Client: The target is the bacterial septation protein SpoVG: MHITEVRITLRNDQKLRAFASITLDDCFVVRGLKVIEGSDRKMFVAMPSKKKTDGTYQDIAHPINNECRTILEDAVLTAYRKEKARQHSVVGSG

The starting nanobody, numbered sequentially along its chain, is: QVQLVESGGGLVQAGGSLRLSCAASGSIAYIYQMGWYRQAPGKQRELVAVIQSDGTTRYADSVEGRSTISSDNAKNTVYLQLSSLKPEDTAVYYCNANVYPEEDRLRLHQYWGQGTQVTVSS

Predicted starting complex, target first:
């Protein structure tokens, strides 16, 4: 399994920093990933979930082993940092 | 590992008010949503009110205008103020939370409290 594209949508929120989508093997897209600042101030990647009619949330997709989890997290966080740097240089603050 | 502890239930007269509290404890990375559900005897559990981490709230029609949900994010605690109580509000009230716990930051987990009884007398 190869992550062939990551798209980042930055958020101006204290903890929920971005939404992300990933493309697997140039042929399959998973949307609704999140980049979150945890309680330890470290960033992590959360998998998509859906809101049920009763207002609770249900997980819809996630990696099932640590190798896959690491590949996904590294790819999304790398793309997140690149997108932050790009937005910062466009704004020109230094 | 995440636990929800409810308080504030009890017996109250119709027209009265009650304040429910729910504190989340344990190894929490991020709380996405907290809220309150209720179940009366012989009925299905129903949503009462929820509050998301960004402050967005949603209320069931049956309690809108008579309830206020609020949160204290520093204490991981949610409050439900119920007023103008009616006998049909009698139910067990359950706290619910959607949380990213430290041991599994990858996936949103759902947690429930043990429930607190609210009884509204005529």
């Amino acid at each position: 399994m190869h992550i062939t594209e990551v798209r980042i949508t930055l958020r101006n929120d204290q903890k929920l920093r971005a939404f992300a989508s990933i493309t697997l093997d140039d042929c399959f897209v998973v949307r609704g990933l999140k980049v979150i600042e945890g309680s330890d101030r470290k960033m992590f990647v959360a998998m998509p979930s859906k809101k049920k009619t009763d207002g609770t949330y249900q997980d819809i997709a996630h990696p099932i082993n640590n190798e896959c989890r690491t590949i996904l997290e590294d790819a999304v966080l790398t793309a997140y940092r690149k997108e932050k740097a790009r937005q910062h240089s466009v704004v020109g603050s230094g | 590992q995440v636990q929800l502890v409810e308080s504030g239930g009890g017996l109250v007269q119709a027209g009265g008010s009650l304040r429910l509290s729910c504190a989340a404890s344990g190894s929490i990375a991020y709380i996405y949503q907290m809220g309150w559900y209720r179940q009366a005897p012989g009925k299905q559990r129903e949503l009462v009110a929820v509050i998301q981490s960004d402050g967005t709230t949603r209320y069931a029609d049956s309690v809108e205008g008579r309830s206020t949900i609020s949160s204290d994010n520093a204490k991981n605690t949610v409050y439900l103020q119920l007023s103008s109580l009616k006998p049909e509000d009698t139910a067990v009230y359950y706290c619910n939370a959607n949380v990213y716990p430290e041991e599994d930051r990858l996936r949103l987990h759902q947690y429930w409290g043990q429930g607190t009884q609210v009884t509204v007398s005529s």

Consultant: All structures and effects on binding discussed here are computer predictions, not measurements.

Client: What happens with Tyr30Ile and Leu108Ala in the nanobody?

Consultant: That design ranks far lower than the start. Tyr30, in CDR1, rests against the target's Lys15 and Ile36, and Leu108, in CDR3, against its Tyr57. Both replacements shrink a packing side chain, which may cost contact, but the model cannot place this design reliably.

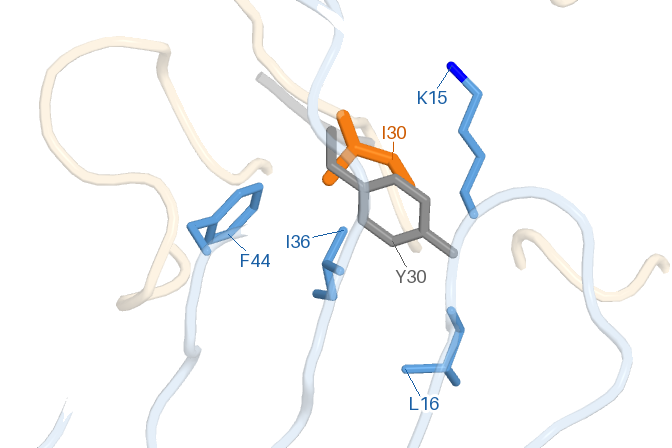
Tyr30Ile, overlaid on the earlier pose near Lys15, Ile36 and Phe44, with the old side chain gray, the new one orange and target residues blue. Here and below, any dashes link polar atoms that lie close in one sampled model; some don't hold up in repeat predictions, and the text doesn't count them.

Client: And Asn96Arg with Arg105Pro?

Consultant: It scores far below the start, with no dependable pose. In CDR3, Asn96 only grazes the target's Thr56, while Arg105 forms a salt bridge with its Asp40 and lies against Phe44. Proline removes that charge and constrains the backbone, though the bulky Arg96 could also be responsible.

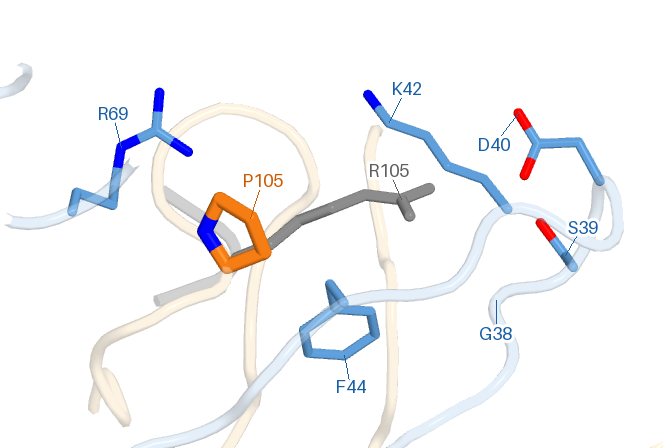
Arg105Pro near the target's Asp40 and Phe44.

Client: What about Tyr100Arg with Leu106Ala?

Consultant: This comes out far behind the start in the prediction. Tyr100 of CDR3 covers the target's Ile36, Phe44 and Ala46, and Leu106 fits against its Met47, Pro63 and Arg69. The new arrangement is uncertain, but a charge on a nonpolar patch and a shortened leucine are both plausible liabilities.

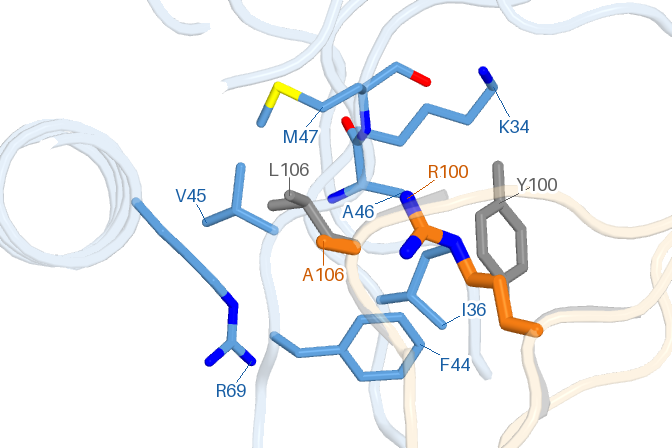
Tyr100Arg and Leu106Ala, overlaid on the earlier pose near the target's Ile36, Phe44 and Met47.

Client: How do Ala29Asn and Arg105His fare?

Consultant: They rank lower than the start and leave the pose unresolved. Ala29, in CDR1, makes a backbone hydrogen bond with the target's Ser39 and touches Phe44. Asparagine may be too polar beside that ring, and the shorter, mostly neutral histidine is unlikely to keep the salt bridge to the target's Asp40.

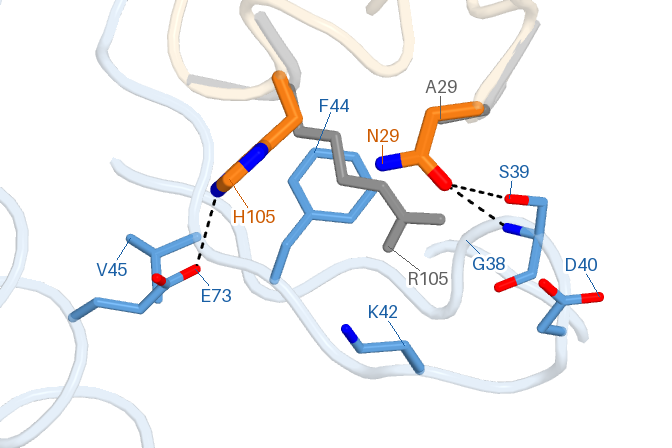
Ala29Asn and Arg105His near the target's Ser39, Asp40 and Phe44.

Client: And Ala29Leu alone?

Consultant: It scores about level with the start. Leucine still touches the target's Phe44, but the backbone bonds from nanobody residues 28 and 29 to Ser39 disappear. Meanwhile, the nanobody's Tyr32 and Tyr100 gain hydrogen bonds to the target's Lys34 and Met47 backbone, respectively. Gains and losses may cancel, and the start remains the best design so far.

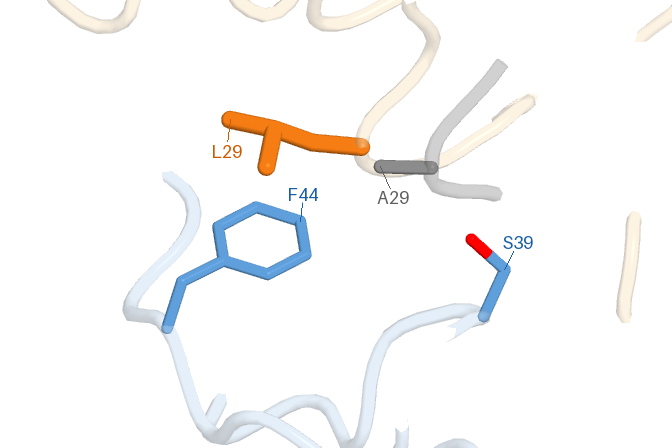
Ala29Leu beside the target's Ser39 and Phe44.

Client: What do Gln33Ile and Arg105Tyr do?

Consultant: The design comes out behind the start in the prediction. Gln33, in CDR1, hydrogen-bonds to the backbone of the target's Gly55 and leans on Tyr57. Isoleucine's side chain cannot make that bond, nor can tyrosine form a salt bridge with the target's Asp40. Either loss could matter, and no trustworthy pose emerges.

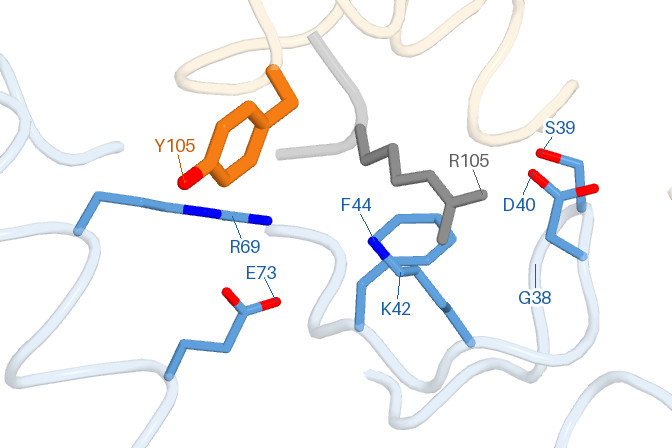
Arg105Tyr near the target's Asp40, Phe44 and Arg69.

Client: How about Tyr100Trp with Leu106Asn?

Consultant: That ranks far lower than the start, and its placement is unclear. Tryptophan keeps an aromatic ring for the target's Phe44 patch, though a larger one. Asparagine puts a short polar group where leucine meets the target's Met47 and Pro63. This design alone cannot separate the two effects.

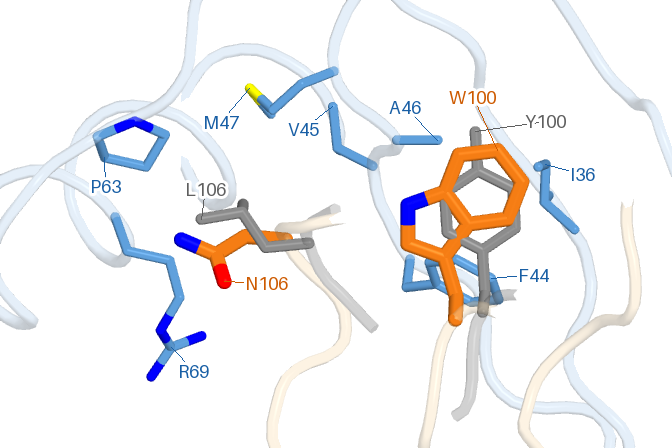
Tyr100Trp and Leu106Asn near the target's Phe44, Met47 and Pro63.

Client: And Tyr32Thr with Glu102Leu?

Consultant: The pair scores far below the start. Tyr32, in CDR1, lies against the target's Tyr57, which threonine may be too short to cover. Glu102, in CDR3, sits near the like-charged Asp40 of the target but hydrogen-bonds to Ser39, so leucine removes both a possible repulsion and a bond. Without a credible pose, the cause stays open.

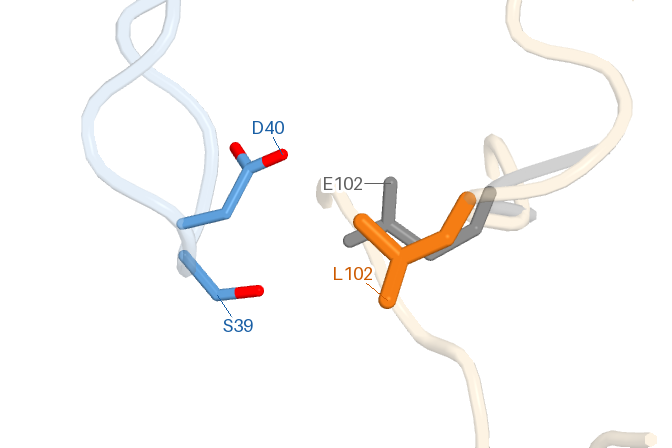
Glu102Leu beside the target's Ser39 and Asp40.

Client: What comes of Tyr100Trp with Leu106Met?

Consultant: It ranks higher than the start and becomes the best design so far. Trp100 covers the same three target residues as tyrosine. Met106 keeps the backbone hydrogen bond with the target's Met47 and the contacts with Pro63 and Arg69, and its side chain now reaches Val45 and Glu73 instead of Met47.

Only position 106 differs from the Asn106 design, so methionine is clearly preferred to asparagine, probably because a flexible nonpolar chain fits between the target's strand and helix. How the gain over the start divides between the two replacements is unknown.

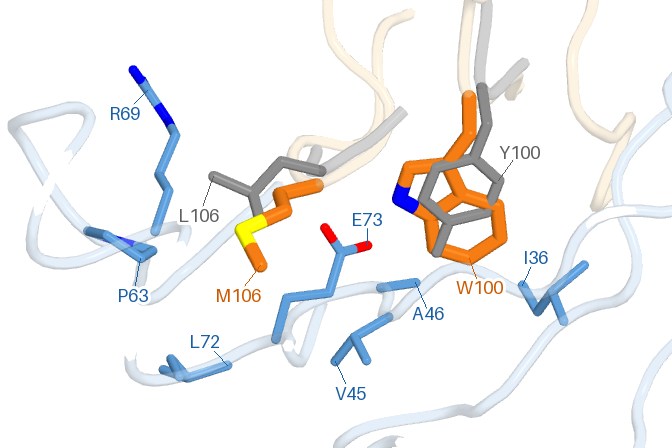
Tyr100Trp and Leu106Met near the target's Ile36, Val45, Arg69 and Glu73.

Client: With both carried forward, what does Tyr32Leu do?

Consultant: It comes out ahead in the prediction and is kept. Leucine lies against the target's Tyr57 as tyrosine does, so this contact apparently needs no aromatic ring. The nanobody's framework Tyr37 also gains a hydrogen bond to the backbone of the target's Thr56. The smaller side chain may let the surfaces settle together better.

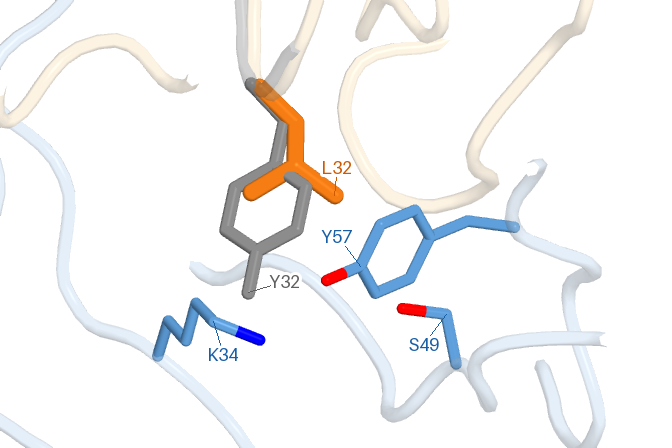
Tyr32Leu near the target's Lys34 and Tyr57.

Client: And Leu32Arg at that same position?

Consultant: It scores about the same as the best design so far, so leucine stays. Arginine keeps the packing on the target's Tyr57 and adds a hydrogen bond to it, but brings positive charge close to the target's Lys34. Repulsion may offset the new bond.

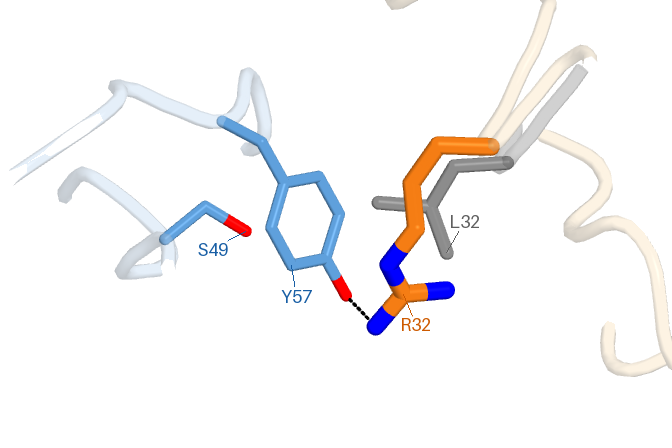
Leu32Arg beside the target's Ser49 and Tyr57.

Client: What about Arg107Tyr in CDR3?

Consultant: This ranks lower than the best design so far. Both side chains touch the target's Asp59 and His62, but the nanobody's Ala29 loses its backbone bond to Ser39, and its Met106 loses contact with Val45 and Glu73. The rigid ring may shift the fit, and positive charge may be preferable near an aspartate.

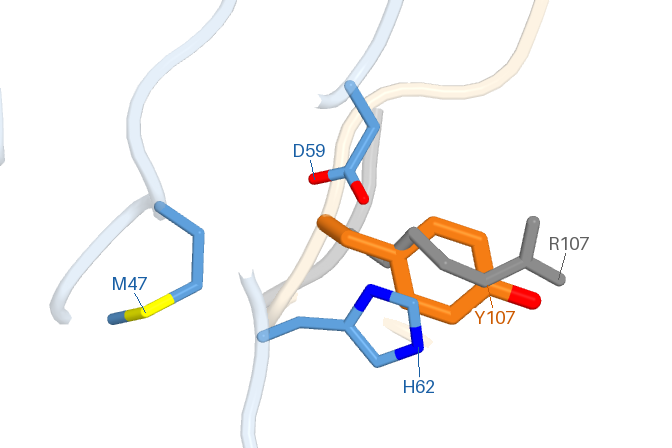
Arg107Tyr near the target's Asp59 and His62.

Client: How does Asn98Arg with Arg107Lys compare?

Consultant: It falls far behind the best design so far in the prediction, with no reliable pose. Asn98, in CDR3, rests on the target's Tyr57 and hydrogen-bonds to its backbone, a snug setting that arginine might crowd. Lysine at 107 preserves the charge and looks milder, but neither replacement is isolated.

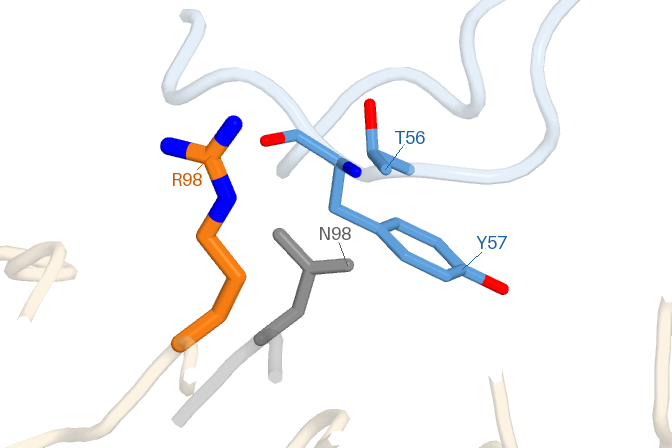
Asn98Arg beside the target's Thr56 and Tyr57.

Client: And Ala29Leu with Arg107Lys?

Consultant: Together they score above the best design so far, and both are carried forward. Leu29 keeps alanine's contacts with the target's Ser39 and Phe44, and Lys107 keeps arginine's with Asp59 and His62.

The visible change is elsewhere in CDR3. Arg105 leaves the target's Asp40 and Phe44 for a salt bridge with Glu73 and a backbone hydrogen bond to Arg69. The nanobody's Asp104 pairs with that same Arg69, while its Glu102 loses the bond to Ser39. These charge pairs on the target's helix may explain the gain. Ala29Leu alone makes little difference in the starting nanobody, but the background differs, so neither replacement earns sole credit.

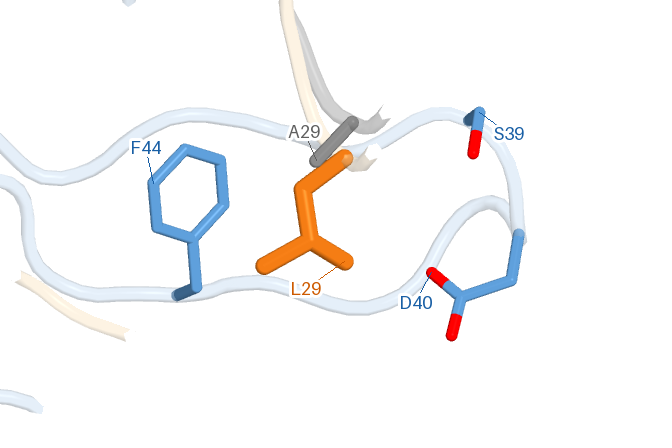
Ala29Leu near the target's Ser39, Asp40 and Phe44.

Client: What happens with Leu29Tyr and Leu108Met?

Consultant: The design ranks far lower than the best so far, and the model cannot settle on its position. Leu29 sits against the target's Phe44, where tyrosine may be too bulky. Methionine stays nonpolar but changes the shape that meets the target's Tyr57. Either could disturb the fit.

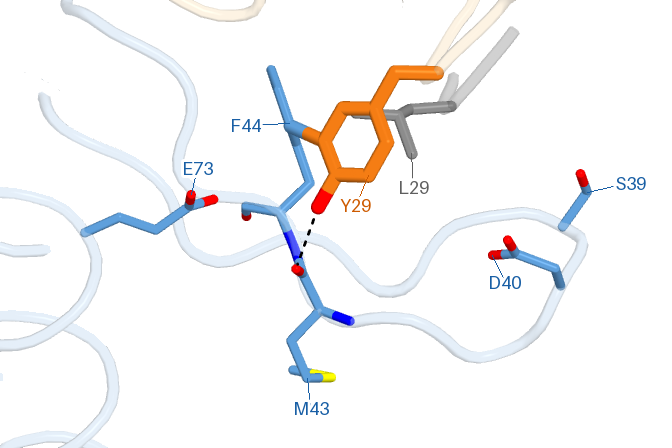
Leu29Tyr near the target's Ser39 and Phe44.

Client: And Leu29Tyr with Trp100Tyr?

Consultant: This scores far below the best design so far. Both tyrosines still touch the target's Phe44, yet the backbone bonds from nanobody residue 29 and Ile28 to Ser39 vanish. So do the nanobody's Tyr30 contact with Lys15 and Arg105 bond to Arg69. Tyr29 appears in both of these designs, suggesting that it displaces CDR1, though losing tryptophan may contribute.

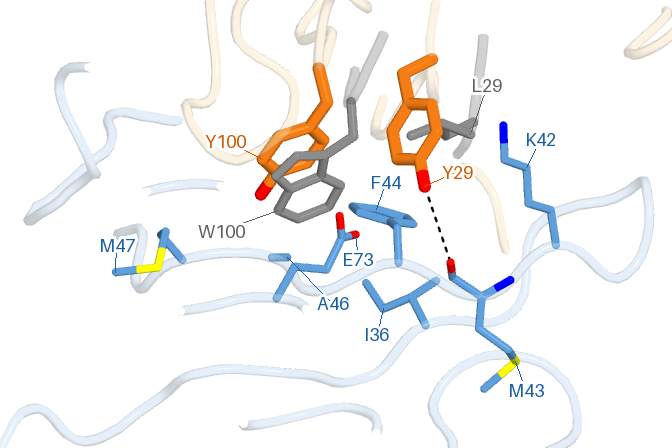
Leu29Tyr and Trp100Tyr around the target's Phe44 and Ala46.

Client: How about Leu32Phe with Leu108Tyr?

Consultant: In the prediction, it comes out far behind the best design so far. Both leucines press on the target's Tyr57, and two added rings could crowd it, although the pose is too uncertain to tell. Position 32 accommodates tyrosine in the starting nanobody, so suspicion falls more on Tyr108 or the combination.

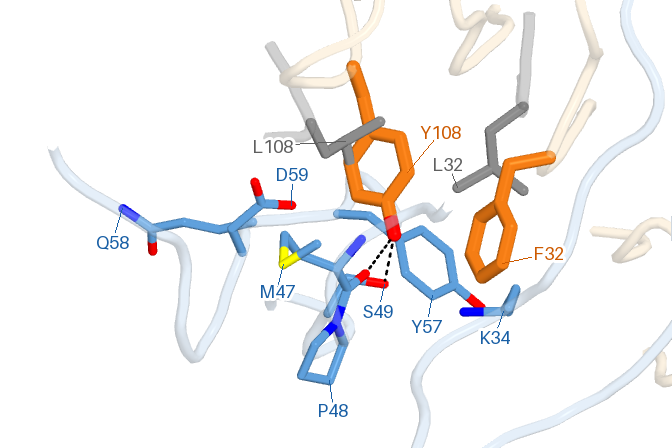
Leu32Phe and Leu108Tyr around the target's Tyr57.

Client: What do Tyr30Trp and Arg105His give?

Consultant: A design that ranks lower than the best so far. Trp30 keeps the target's Lys15 and Phe44 but loses Ile36. His105 touches the target's Phe44, Arg69 and Glu73, but gives up the backbone bond to Arg69 and trades the Glu73 salt bridge for a hydrogen bond. The added packing apparently does not compensate.

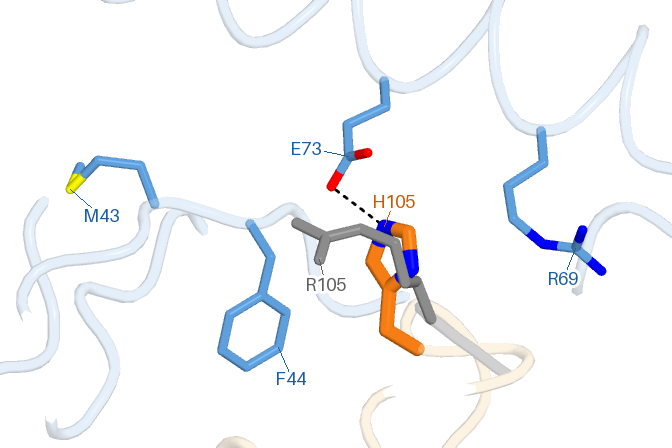
Arg105His near the target's Phe44, Arg69 and Glu73.

Client: Which design is best overall?

Consultant: The one with Ala29Leu, Tyr32Leu, Tyr100Trp, Leu106Met and Arg107Lys, which ranks far higher than the start and has a confidently predicted interface: QVQLVESGGGLVQAGGSLRLSCAASGSILYILQMGWYRQAPGKQRELVAVIQSDGTTRYADSVEGRSTISSDNAKNTVYLQLSSLKPEDTAVYYCNANVWPEEDRMKLHQYWGQGTQVTVSS

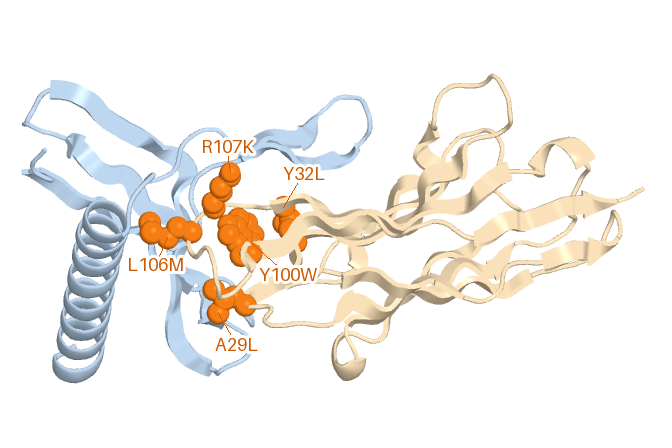
The final complex, with the target pale blue, the nanobody pale orange and side chains that differ from the start as orange spheres.

Client: So what does SpoVG want from a binder?

Consultant: The predictions favor nonpolar packing in three places, supported by hydrogen bonds and charge pairs. Around the target's Phe44, they favor the nanobody's Leu29, Tyr30 and an aromatic Trp100, with CDR1 backbone bonds to Ser39. Around the target's Tyr57, they favor leucine at nanobody positions 32 and 108, with arginine tolerated at 32, while the polar Gln33, Tyr37, Gln52 and Asn98 bond to that stretch. Between the target's Val45 and its helix, they favor the flexible Met106, its backbone bonded to Met47.

Nearby, the nanobody's Asp104 and Arg105 complement the target's Arg69 and Glu73, and position 107 does best with a positive side chain beside the target's Asp59.

The predictions argue against tyrosine at nanobody position 29 or 107, a short or polar residue at 106, and replacing Arg105 or Leu108. Most of these warnings come from paired replacements, so they are less certain for each position alone.